The target is a two-component system response regulator from Actinomycetes, possibly only one domain of it; such proteins typically relay signals inside bacteria.

Target sequence: MIRVLLADDEAMIRAGVAAILSADDDIEVVSEAGDGREAVEQARRTRPDVALVDIRMPRLGGLAAVEEIRGLLPGTGVIMLTTLRRGRLHRARPRR

The binder is a nanobody, a single antibody domain that reaches its target mainly through three loops, CDR1 to CDR3.

Starting binder sequence: QVQLVESGGGLVQAGGSLRLSCAASGSISRFFAQGWYRQAPGKERELVAAIVINGRTIYADSVKGRFTISRDNAKNTVYLQMNSLKPEDTAVYYCNFRELSGGGGYFEAEQYWGKGTPVTVSS

Predicted complex (target, then binder):
């Protein structure tokens, strides 16, 4: 069972991505967050295997949230999500 | 790559109904979410309703119980049934589809927008 934190401030994206992930019996969305501060709090609480984090979130941007999560949970994989039109994307940065 | 065409907007009296349609030029099954946004003059664009790939729906609090989103995959069309319309519902309504792409440690939720269909609710 892969335990996933899903962090995105758009309800439509969060619900849609959760629906994709839930179709796989090996994946469980263990927490959701609507801003970067909440994402860090939920990561600490639920200790996910993977954090799927939107780049653009309020109250601690997605990149800053990733840095904090990596510091707290070095074993957690991070995948970045963006809702911008095509352009450069930030890569997920697993443990260094 | 895909074109979205809204229809069904117009002028209606308060208490009335309209049904908006968003027809896609190709299959809508590749999108993980479809929805409607609206923008009133002087306001930010806001989500009105969405339907996601597993059929779950999301509504803004201001429209719950009055609006219904639905999808017909065979016709590549998404609908917004708007009942009990109020002057506050006056806006340009846009359909929006989201497709997920990427890999290698990131994903992109690409957006496709229609041109919008204006809705005016008179008192």
């Amino acid at each position: 069972m892969i335990r996933v934190l899903l962090a995105d401030d758009e309800a439509m994206i969060r619900a849609g991505v959760a629906a994709i992930l839930s179709a796989d019996d090996d994946i469980e969305v263990v927490s959701e967050a609507g801003d970067g501060r909440e994402a860090v709090e939920q990561a600490r609480r639920t200790r996910p295997d993977v954090a799927l984090v939107d780049i653009r979130m309020p109250r601690l941007g997605g990149l800053a949230a990733v840095e904090e999560i990596r510091g707290l949970l070095p074993g957690t994989g991070v995948i970045m999500l963006t809702t911008l039109r095509r352009g450069r994307l930030h890569r997920a940065r697993p443990r260094r | 790559q895909v074109q979205l065409v809204e229809s069904g907007g117009g002028l209606v009296q308060a208490g009335g109904s309209l049904r908006l349609s968003c027809a896609a030029s190709g299959s809508i099954s590749r999108f993980f979410a479809q929805g409607w946004y609206r923008q009133a003059p002087g306001k930010e664009r806001e989500l009105v309703a969405a339907i996601v790939i597993n059929g779950r729906t999301i509504y803004a609090d201001s429209v719950k119980g009055r609006f219904t989103i639905s999808r017909d995959n065979a016709k590549n069309t998404v609908y917004l049934q708007m009942n009990s319309l109020k002057p506050e519902d006056t806006a340009v309504y846009y359909c929006n589809f989201r497709e997920l792409s990427g890999g290698g440690g990131y994903f992109e939720a690409e957006q496709y927008w229609g041109k919008g269909t204006p809705v005016t609710v008179s008192s």

Residues are numbered sequentially along each chain, not by an antibody scheme. All structures and outcomes below are computed, not measured, so experiments could disagree.

The site joins a helix to a neighboring strand. On the helix, the target offers M12, I13, A15, G16, V17, A19 and I20, a mostly greasy surface. Binder F32 (CDR1) sits against I13, G16, V17 and I20, while A33, A50, V52, I53 and I58 cover other parts of the helix. On the strand, CDR3 residues G105, F107 and A109 pair backbone to backbone with M80 and T82. Charge flanks the site: binder R98 forms a salt bridge with target E10, and binder E110 one with target R86.

Each mutant below is built on the working design, the best one so far.

## F107W and Q111A

Good or bad for binding: F107W with Q111A, both in CDR3?

Prediction: Good. The mutant is expected to bind better and becomes the working design. F107 touches the target's I79 and pairs with M80 and T82 through its backbone. W107 keeps all of that and adds L52. Residue 111 makes only slight contact before and after. A larger aromatic surface over greasy residues probably helps, though the two mutations are not tested apart.

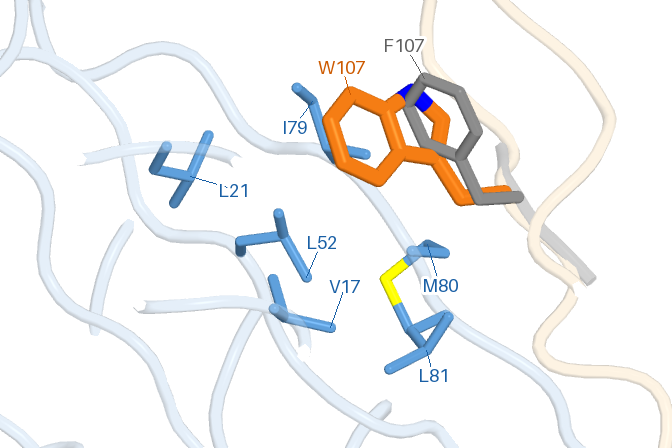
F107W near target residues V17, L21, L52, I79, M80 and L81, with the old side chain in gray, the new one in orange and the target in blue. In every panel, a dashed line is a polar contact in that particular model; the text goes by what most predictions agree on, which may be fewer bonds.

## S101M and A109W

Report the expected binding outcome of S101M plus A109W, both in CDR3, relative to the working design.

Prediction: Likely impaired, so the working design stays. The contacts alone would suggest otherwise. M101 reaches target L84, where S101 has no steady partner, and W109 adds L81, T82 and T83 to the I13 contact of A109. The one listed loss is F32's contact with V17. Perhaps the bulk of tryptophan at 109 is hard to accommodate, but the contacts do not show this.

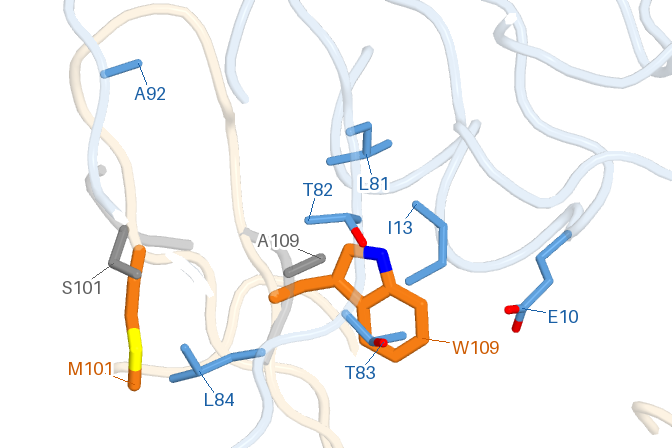
A109W and S101M near target residues E10, I13, L81, T82, T83, L84 and A92.

## I53A, W107P and A109G

Claim: the mutant with I53A (CDR2), W107P and A109G (both CDR3) is a better binder than the working design. Agree or disagree?

Prediction: Disagree; it is expected to bind worse and is set aside. A53 loses I53's contact with target A19, P107 loses L52, I79 and the backbone pairing with M80 and T82, and G109 loses I13 and T82. The binder shifts, and its R56 gains a salt bridge with target E32, which evidently does not compensate. A likely reason is that all three replacements give up greasy side-chain surface.

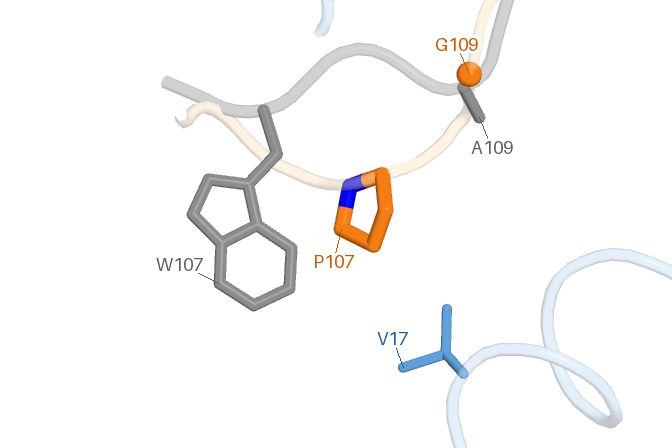
W107P and A109G near target residue V17, with the old binder laid onto the new pose.

## F32W, G102V and G104S

Would F32W (CDR1), G102V and G104S (both CDR3) likely compromise the binder's hold on the target?

Prediction: Yes, severely; the mutant is rejected. Yet W32 touches the same target residues as F32: I13, G16, V17 and I20. V102 finds no steady partner, just like G102, and S104 makes only marginal contact. W107 gains V17 while A109 loses I13. These contacts do not account for so large a predicted drop, and the three mutations cannot be separated.

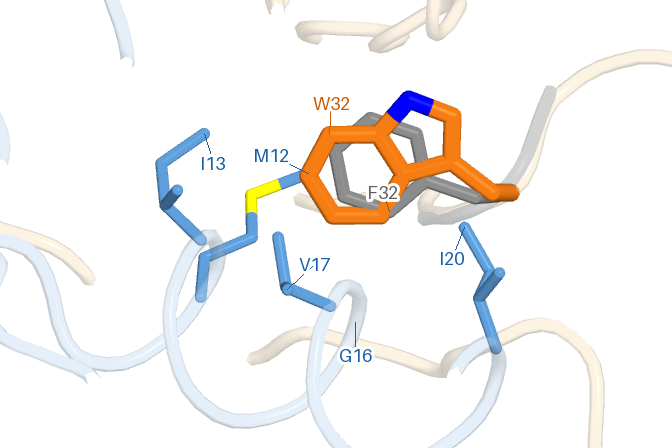
F32W near target residues M12, I13, G16, V17 and I20.

## Y106L, E108T and A109V

Good or bad for binding: Y106L, E108T and A109V, three neighbors in CDR3?

Prediction: Good. This mutant is expected to bind better and becomes the working design. L106 keeps Y106's contact with target M80 and adds T82. V109 keeps I13 and the backbone pairing with T82, and adds L81 and T83. T108 gives up most of E108's contact with T82 and L84. The modest greasy side chains at 106 and 109 probably suit their surroundings, but the gain belongs to the trio.

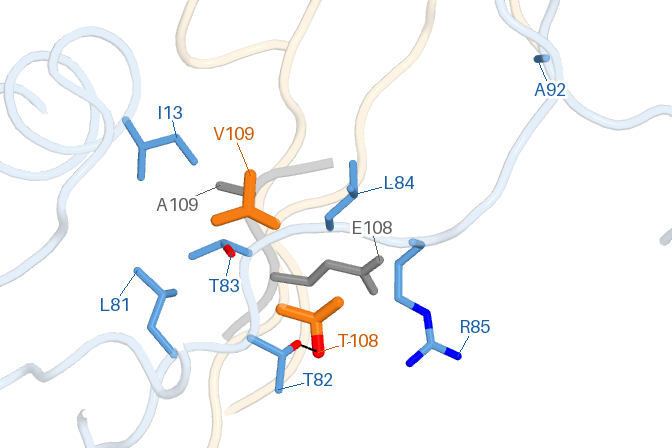
A109V and E108T near target residues I13, L81, T82, T83, L84, R85 and A92.

## G35D, I58E and E110D

Report the expected binding outcome of G35D (CDR1), I58E (CDR2) and E110D (CDR3) relative to the working design.

Prediction: Likely much impaired; the working design stays. D110 does gain a salt bridge with target R88, where E110 currently has no steady contact. Elsewhere the binder shifts: E58 trades A15 for M12, while A33 and Y37 lose M12 and Y37 also loses its hydrogen bond to E10. Two new acids at 35 and 58, near a greasy part of the helix, are a plausible cause.

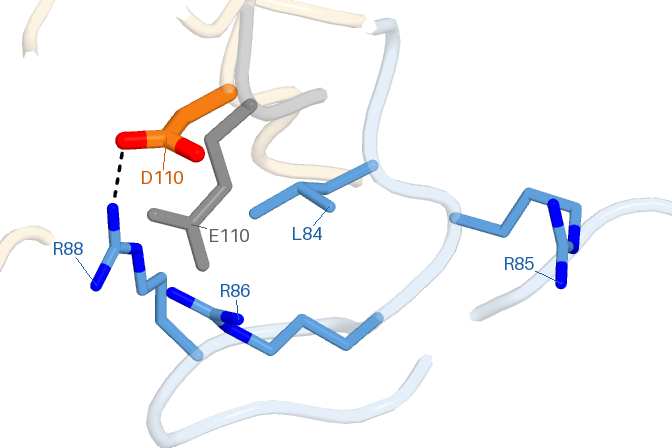
E110D near target residues L84, R85, R86 and R88.

## L106Y and W107F

Claim: the mutant with L106Y and W107F, which restores two starting residues in CDR3, is a better binder than the working design. Agree or disagree?

Prediction: Disagree; it is expected to bind worse and is not kept. Y106 holds target M80 but loses T82. F107 holds I79 and the backbone pairing with M80 and T82 but loses L21 and L52, which W107 reaches. The smaller ring probably covers less greasy surface. The result fits the earlier gains at both positions without saying which matters more.

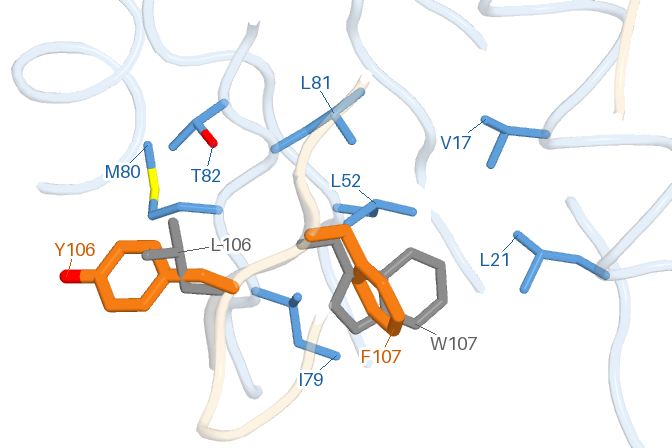
W107F and L106Y near target residues V17, L21, L52, I79, M80, L81 and T82.

## G104F, W107Y and T108Y

Would G104F, W107Y and T108Y, all in CDR3, likely compromise the hold on the target?

Prediction: Yes, the hold is expected to weaken, and the mutant is dropped. Y107 keeps target I79 but loses L21, L52 and the backbone pairing with M80. Y108 gains T82, L84 and R86, while F104 finds no steady partner. Tyrosine is smaller and more polar than tryptophan, which may suit the greasy pocket around 107 less well; the new contacts at 108 do not make up the difference.

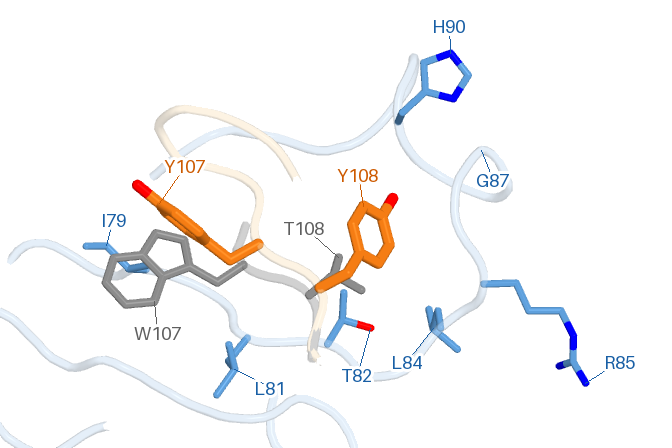
W107Y and T108Y near target residues I79, L81, T82, L84, R85, G87 and H90, with the old binder laid onto the new pose.

## I58L and Y112M

Good or bad for binding: I58L (CDR2) with Y112M (CDR3)?

Prediction: Neither good nor bad. The mutant is expected to bind about as well as the working design, which stays. L58 keeps I58's contact with target A15 and adds A11. Residue 112 has no steady contact in either version, and V109 loses T83. Leucine and isoleucine are alike in size and greasiness, so a near-tie is unsurprising.

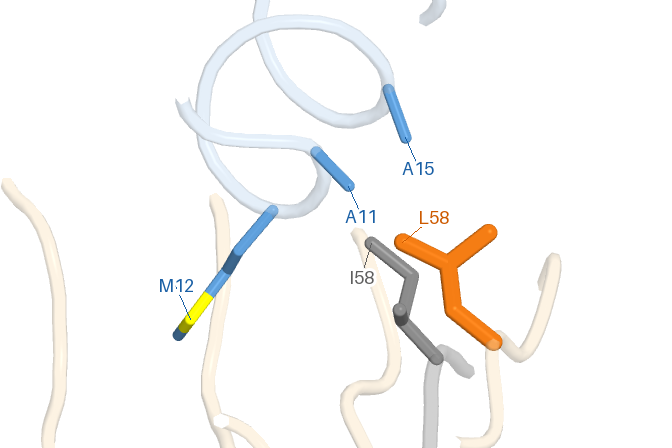
I58L near target residues A11, M12 and A15.

## F32Q and I53R

Report the expected binding outcome of F32Q (CDR1) plus I53R (CDR2) relative to the working design.

Prediction: Likely far worse, so the mutant is rejected. F32 lies against target G16, V17 and I20; Q32 keeps only I20. I53 touches A19; R53 has no steady contact. Both mutations replace a greasy side chain with a polar or charged one facing the helix, a probable reason for the drop, although their shares cannot be told apart.

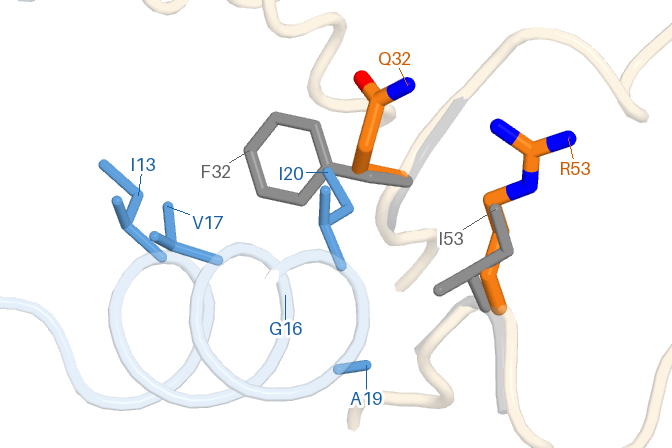
F32Q and I53R near target residues I13, G16, V17, A19 and I20.

## I58F and L100R

Claim: the mutant with I58F (CDR2) and L100R (CDR3) is a better binder than the working design. Agree or disagree?

Prediction: Disagree; it is expected to bind worse and goes no further. F58 still meets target A15, and R100 lies against I20, which L100 only grazes. Meanwhile Y37 loses its hydrogen bond to E10, and R98 loses M12. Placing a charged arginine beside greasy I20 may be costly, but the larger side chain at 58 could also contribute.

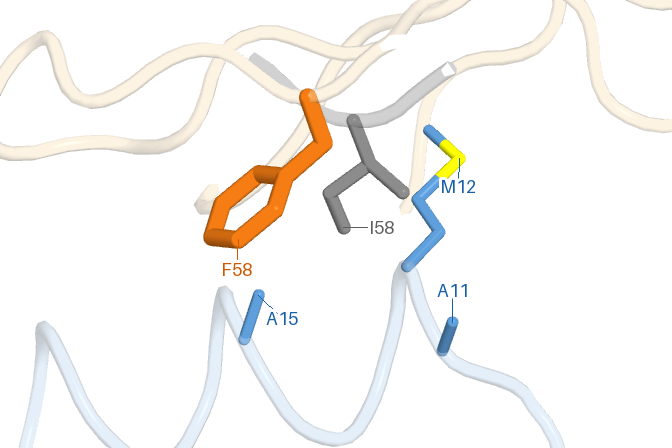
I58F near target residues A11, M12 and A15.

## R98N and E110H

Would R98N and E110H, both in CDR3, likely compromise the hold on the target?

Prediction: Unlikely; the hold is expected to tighten, and this mutant becomes the working design. N98 gives up R98's salt bridge with target E10 and its contact with M12, keeping I13. H110 gains a hydrogen bond and side-chain contact with R86, where E110 has no steady partner. A111 now pairs through its backbone with L84 and R86. These new contacts probably outweigh the lost salt bridge, but the pair is tested only together.

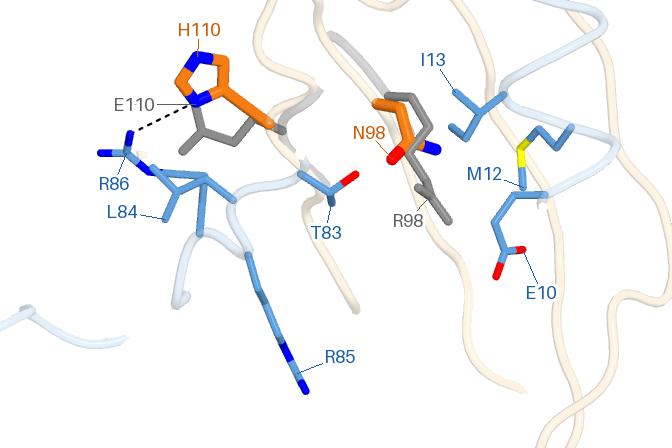
R98N and E110H near target residues E10, M12, I13, T83, L84, R85 and R86.

## A50L and V109Y

Good or bad for binding: A50L (CDR2) with V109Y (CDR3)?

Prediction: Bad, by a wide margin; the working design stays. In it, A50 sits against target M12, and V109 touches I13, L81 and T83 while pairing through its backbone with T82 and L84. For the mutant, the model settles on no reliable placement, so there are no new contacts to compare. Both side chains grow, and crowding is a reasonable guess.

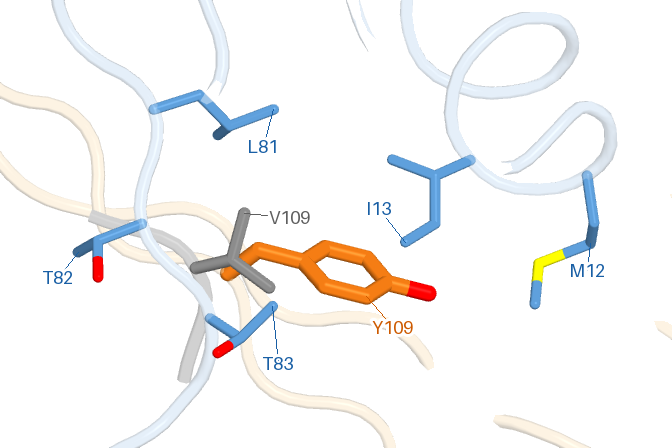
V109Y near target residues M12, I13, L81, T82 and T83.

## V52I and L100F

Report the expected binding outcome of V52I (CDR2) plus L100F (CDR3) relative to the working design.

Prediction: Likely far worse, and the mutant is discarded. I52 keeps V52's contacts with target A15 and G16, and F100 gains I20. However, I53 loses A19 and I58 loses A15, so CDR2 covers less of the helix. Extra bulk at 52 or 100 may disturb the fit, but the contacts cannot say which.

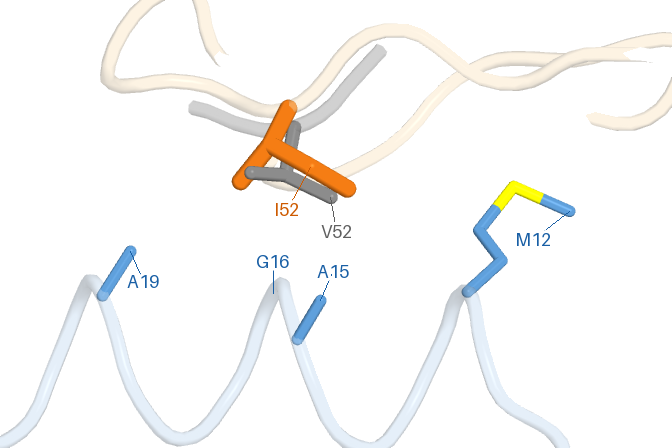
V52I near target residues M12, A15, G16 and A19.

## A33W and H110L

Claim: the mutant with A33W (CDR1) and H110L (CDR3) is a better binder than the working design. Agree or disagree?

Prediction: Disagree; it is expected to bind far worse and is not adopted. A33 is a small residue against target M12, and H110 hydrogen-bonds to R86. The mutant yields no dependable predicted pose, leaving its contacts unknown. Tryptophan is much larger than alanine, and leucine's side chain cannot hydrogen-bond; either change could contribute.

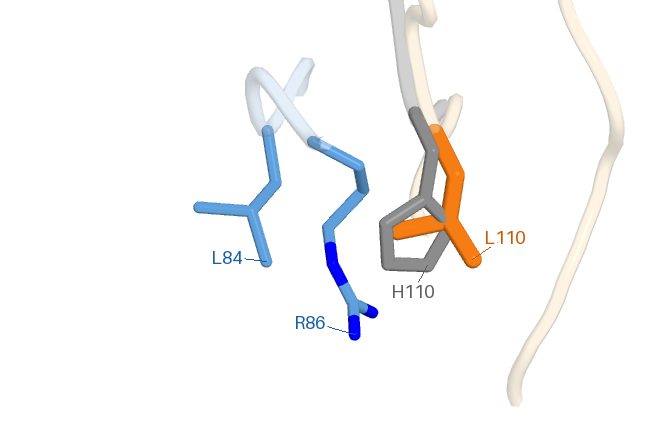
H110L near target residues L84 and R86.

## I53M, W107V and H110R

Would I53M (CDR2), W107V and H110R (both CDR3) likely compromise the hold on the target?

Prediction: Yes, badly; the working design is unchanged. M53 moves from target A19 to I20. V107 keeps the backbone pairing with M80 and T82 but loses W107's side-chain contacts with L21, L52 and I79. R110 still touches R86, now with like charges close together. Lost greasy surface and charge repulsion are both likely contributors.

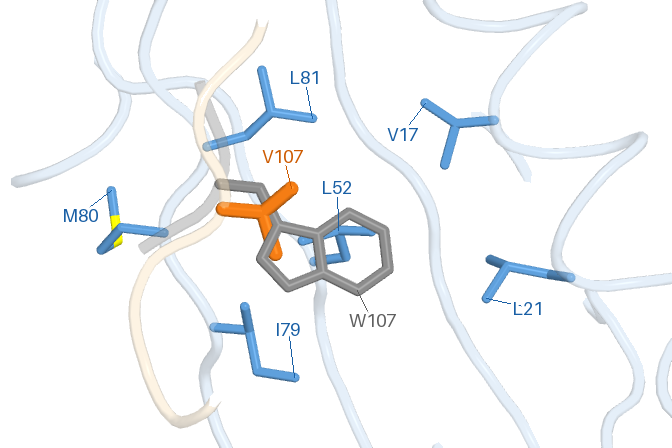
W107V near target residues V17, L21, L52, I79, M80 and L81.

## A33G and V52S

Good or bad for binding: A33G (CDR1) with V52S (CDR2)?

Prediction: Bad, and strongly so; the mutant is left behind. G33 loses A33's contact with target M12, and S52 loses V52's contacts with A15 and G16. I53 and N54 also lose A19. Both mutations remove greasy surface facing the helix, which probably explains much of the drop.

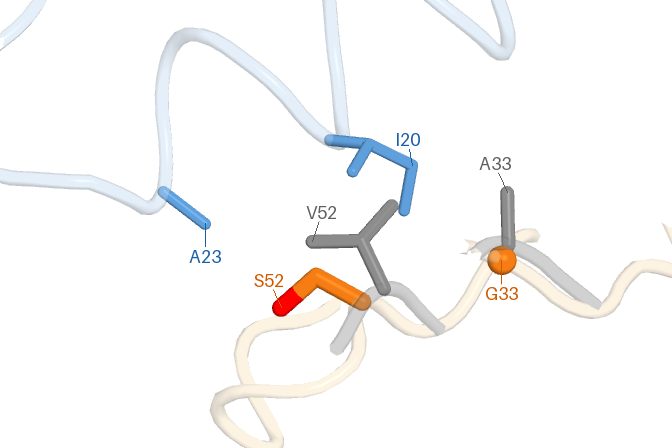
V52S and A33G near target residues I20 and A23, with the old binder laid onto the new pose.

## F32Y and H110Y

Report the expected binding outcome of F32Y (CDR1) plus H110Y (CDR3) relative to the working design.

Prediction: Likely far worse, so the working design stands. Y32 keeps target G16, V17 and I20 but loses I13. Y110 touches L84 and R86 but loses H110's hydrogen bond to R86. Tyrosine's added polar group may be unwelcome in the greasy patch around 32, although the change at 110 could matter as much.

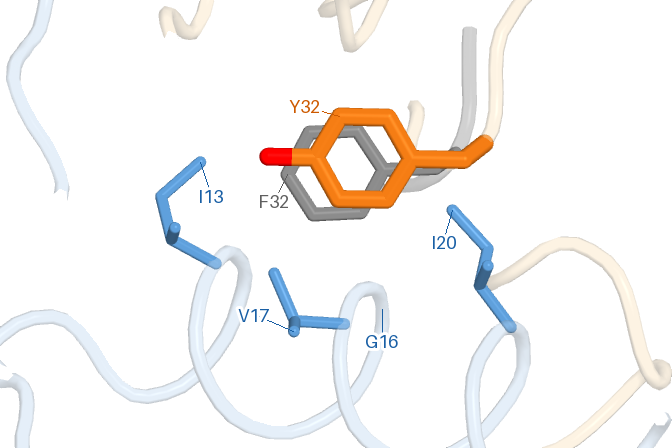
F32Y near target residues I13, G16, V17 and I20.

## The overall best

The best design overall is the mutant that introduced R98N and E110H. It also carries Y106L, F107W, E108T, A109V and Q111A, and is predicted to bind far better than the starting design.

Final binder sequence: QVQLVESGGGLVQAGGSLRLSCAASGSISRFFAQGWYRQAPGKERELVAAIVINGRTIYADSVKGRFTISRDNAKNTVYLQMNSLKPEDTAVYYCNFNELSGGGGLWTVHAYWGKGTPVTVSS

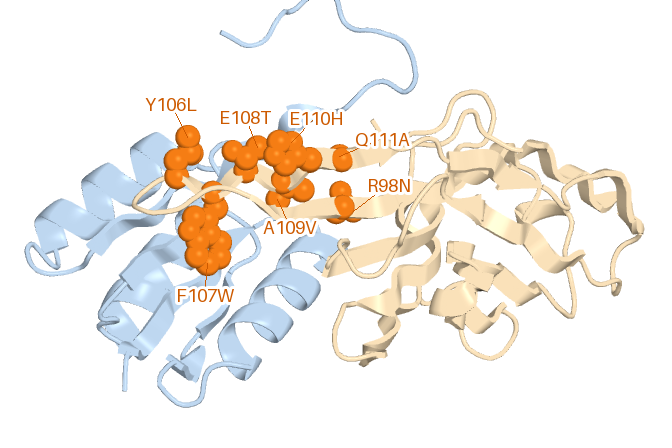
The whole final complex, with the target in pale blue, the binder in pale orange and the side chains that differ from the start as orange spheres.

## What this target wants from a binder

The predictions favor a greasy, closely fitted surface against the helix, joined to a CDR3 that pairs with the strand.

At 32, they favor phenylalanine: tryptophan, glutamine and tyrosine all appear in much weaker mutants, though never alone. Around M12, A15 and A19, the small or medium greasy residues A33, A50, V52 and I53 are best kept. Larger, smaller or polar replacements there all accompany losses. Position 58 tolerates leucine in place of isoleucine, while the mutants with phenylalanine or glutamate fare worse.

In CDR3, tryptophan at 107 is the most consistent theme. It covers L21, L52 and I79 while its backbone pairs with M80 and T82, and every mutant replacing it with proline, phenylalanine, tyrosine or valine is predicted to be weaker. Leucine at 106 and valine at 109 look favorable; at 109, glycine and the bulky aromatics accompany losses.

Near R86, histidine at 110 is favored. Leucine, arginine and tyrosine there all come with large predicted losses, as does aspartate in an earlier background. The salt bridge from R98 to E10 seems dispensable when H110 arrives alongside N98.

What to avoid is charge facing the greasy helix, extra bulk where the fit is close, and arginine set against R86. Most mutations were tested in company, so these are leanings for each position, not proofs.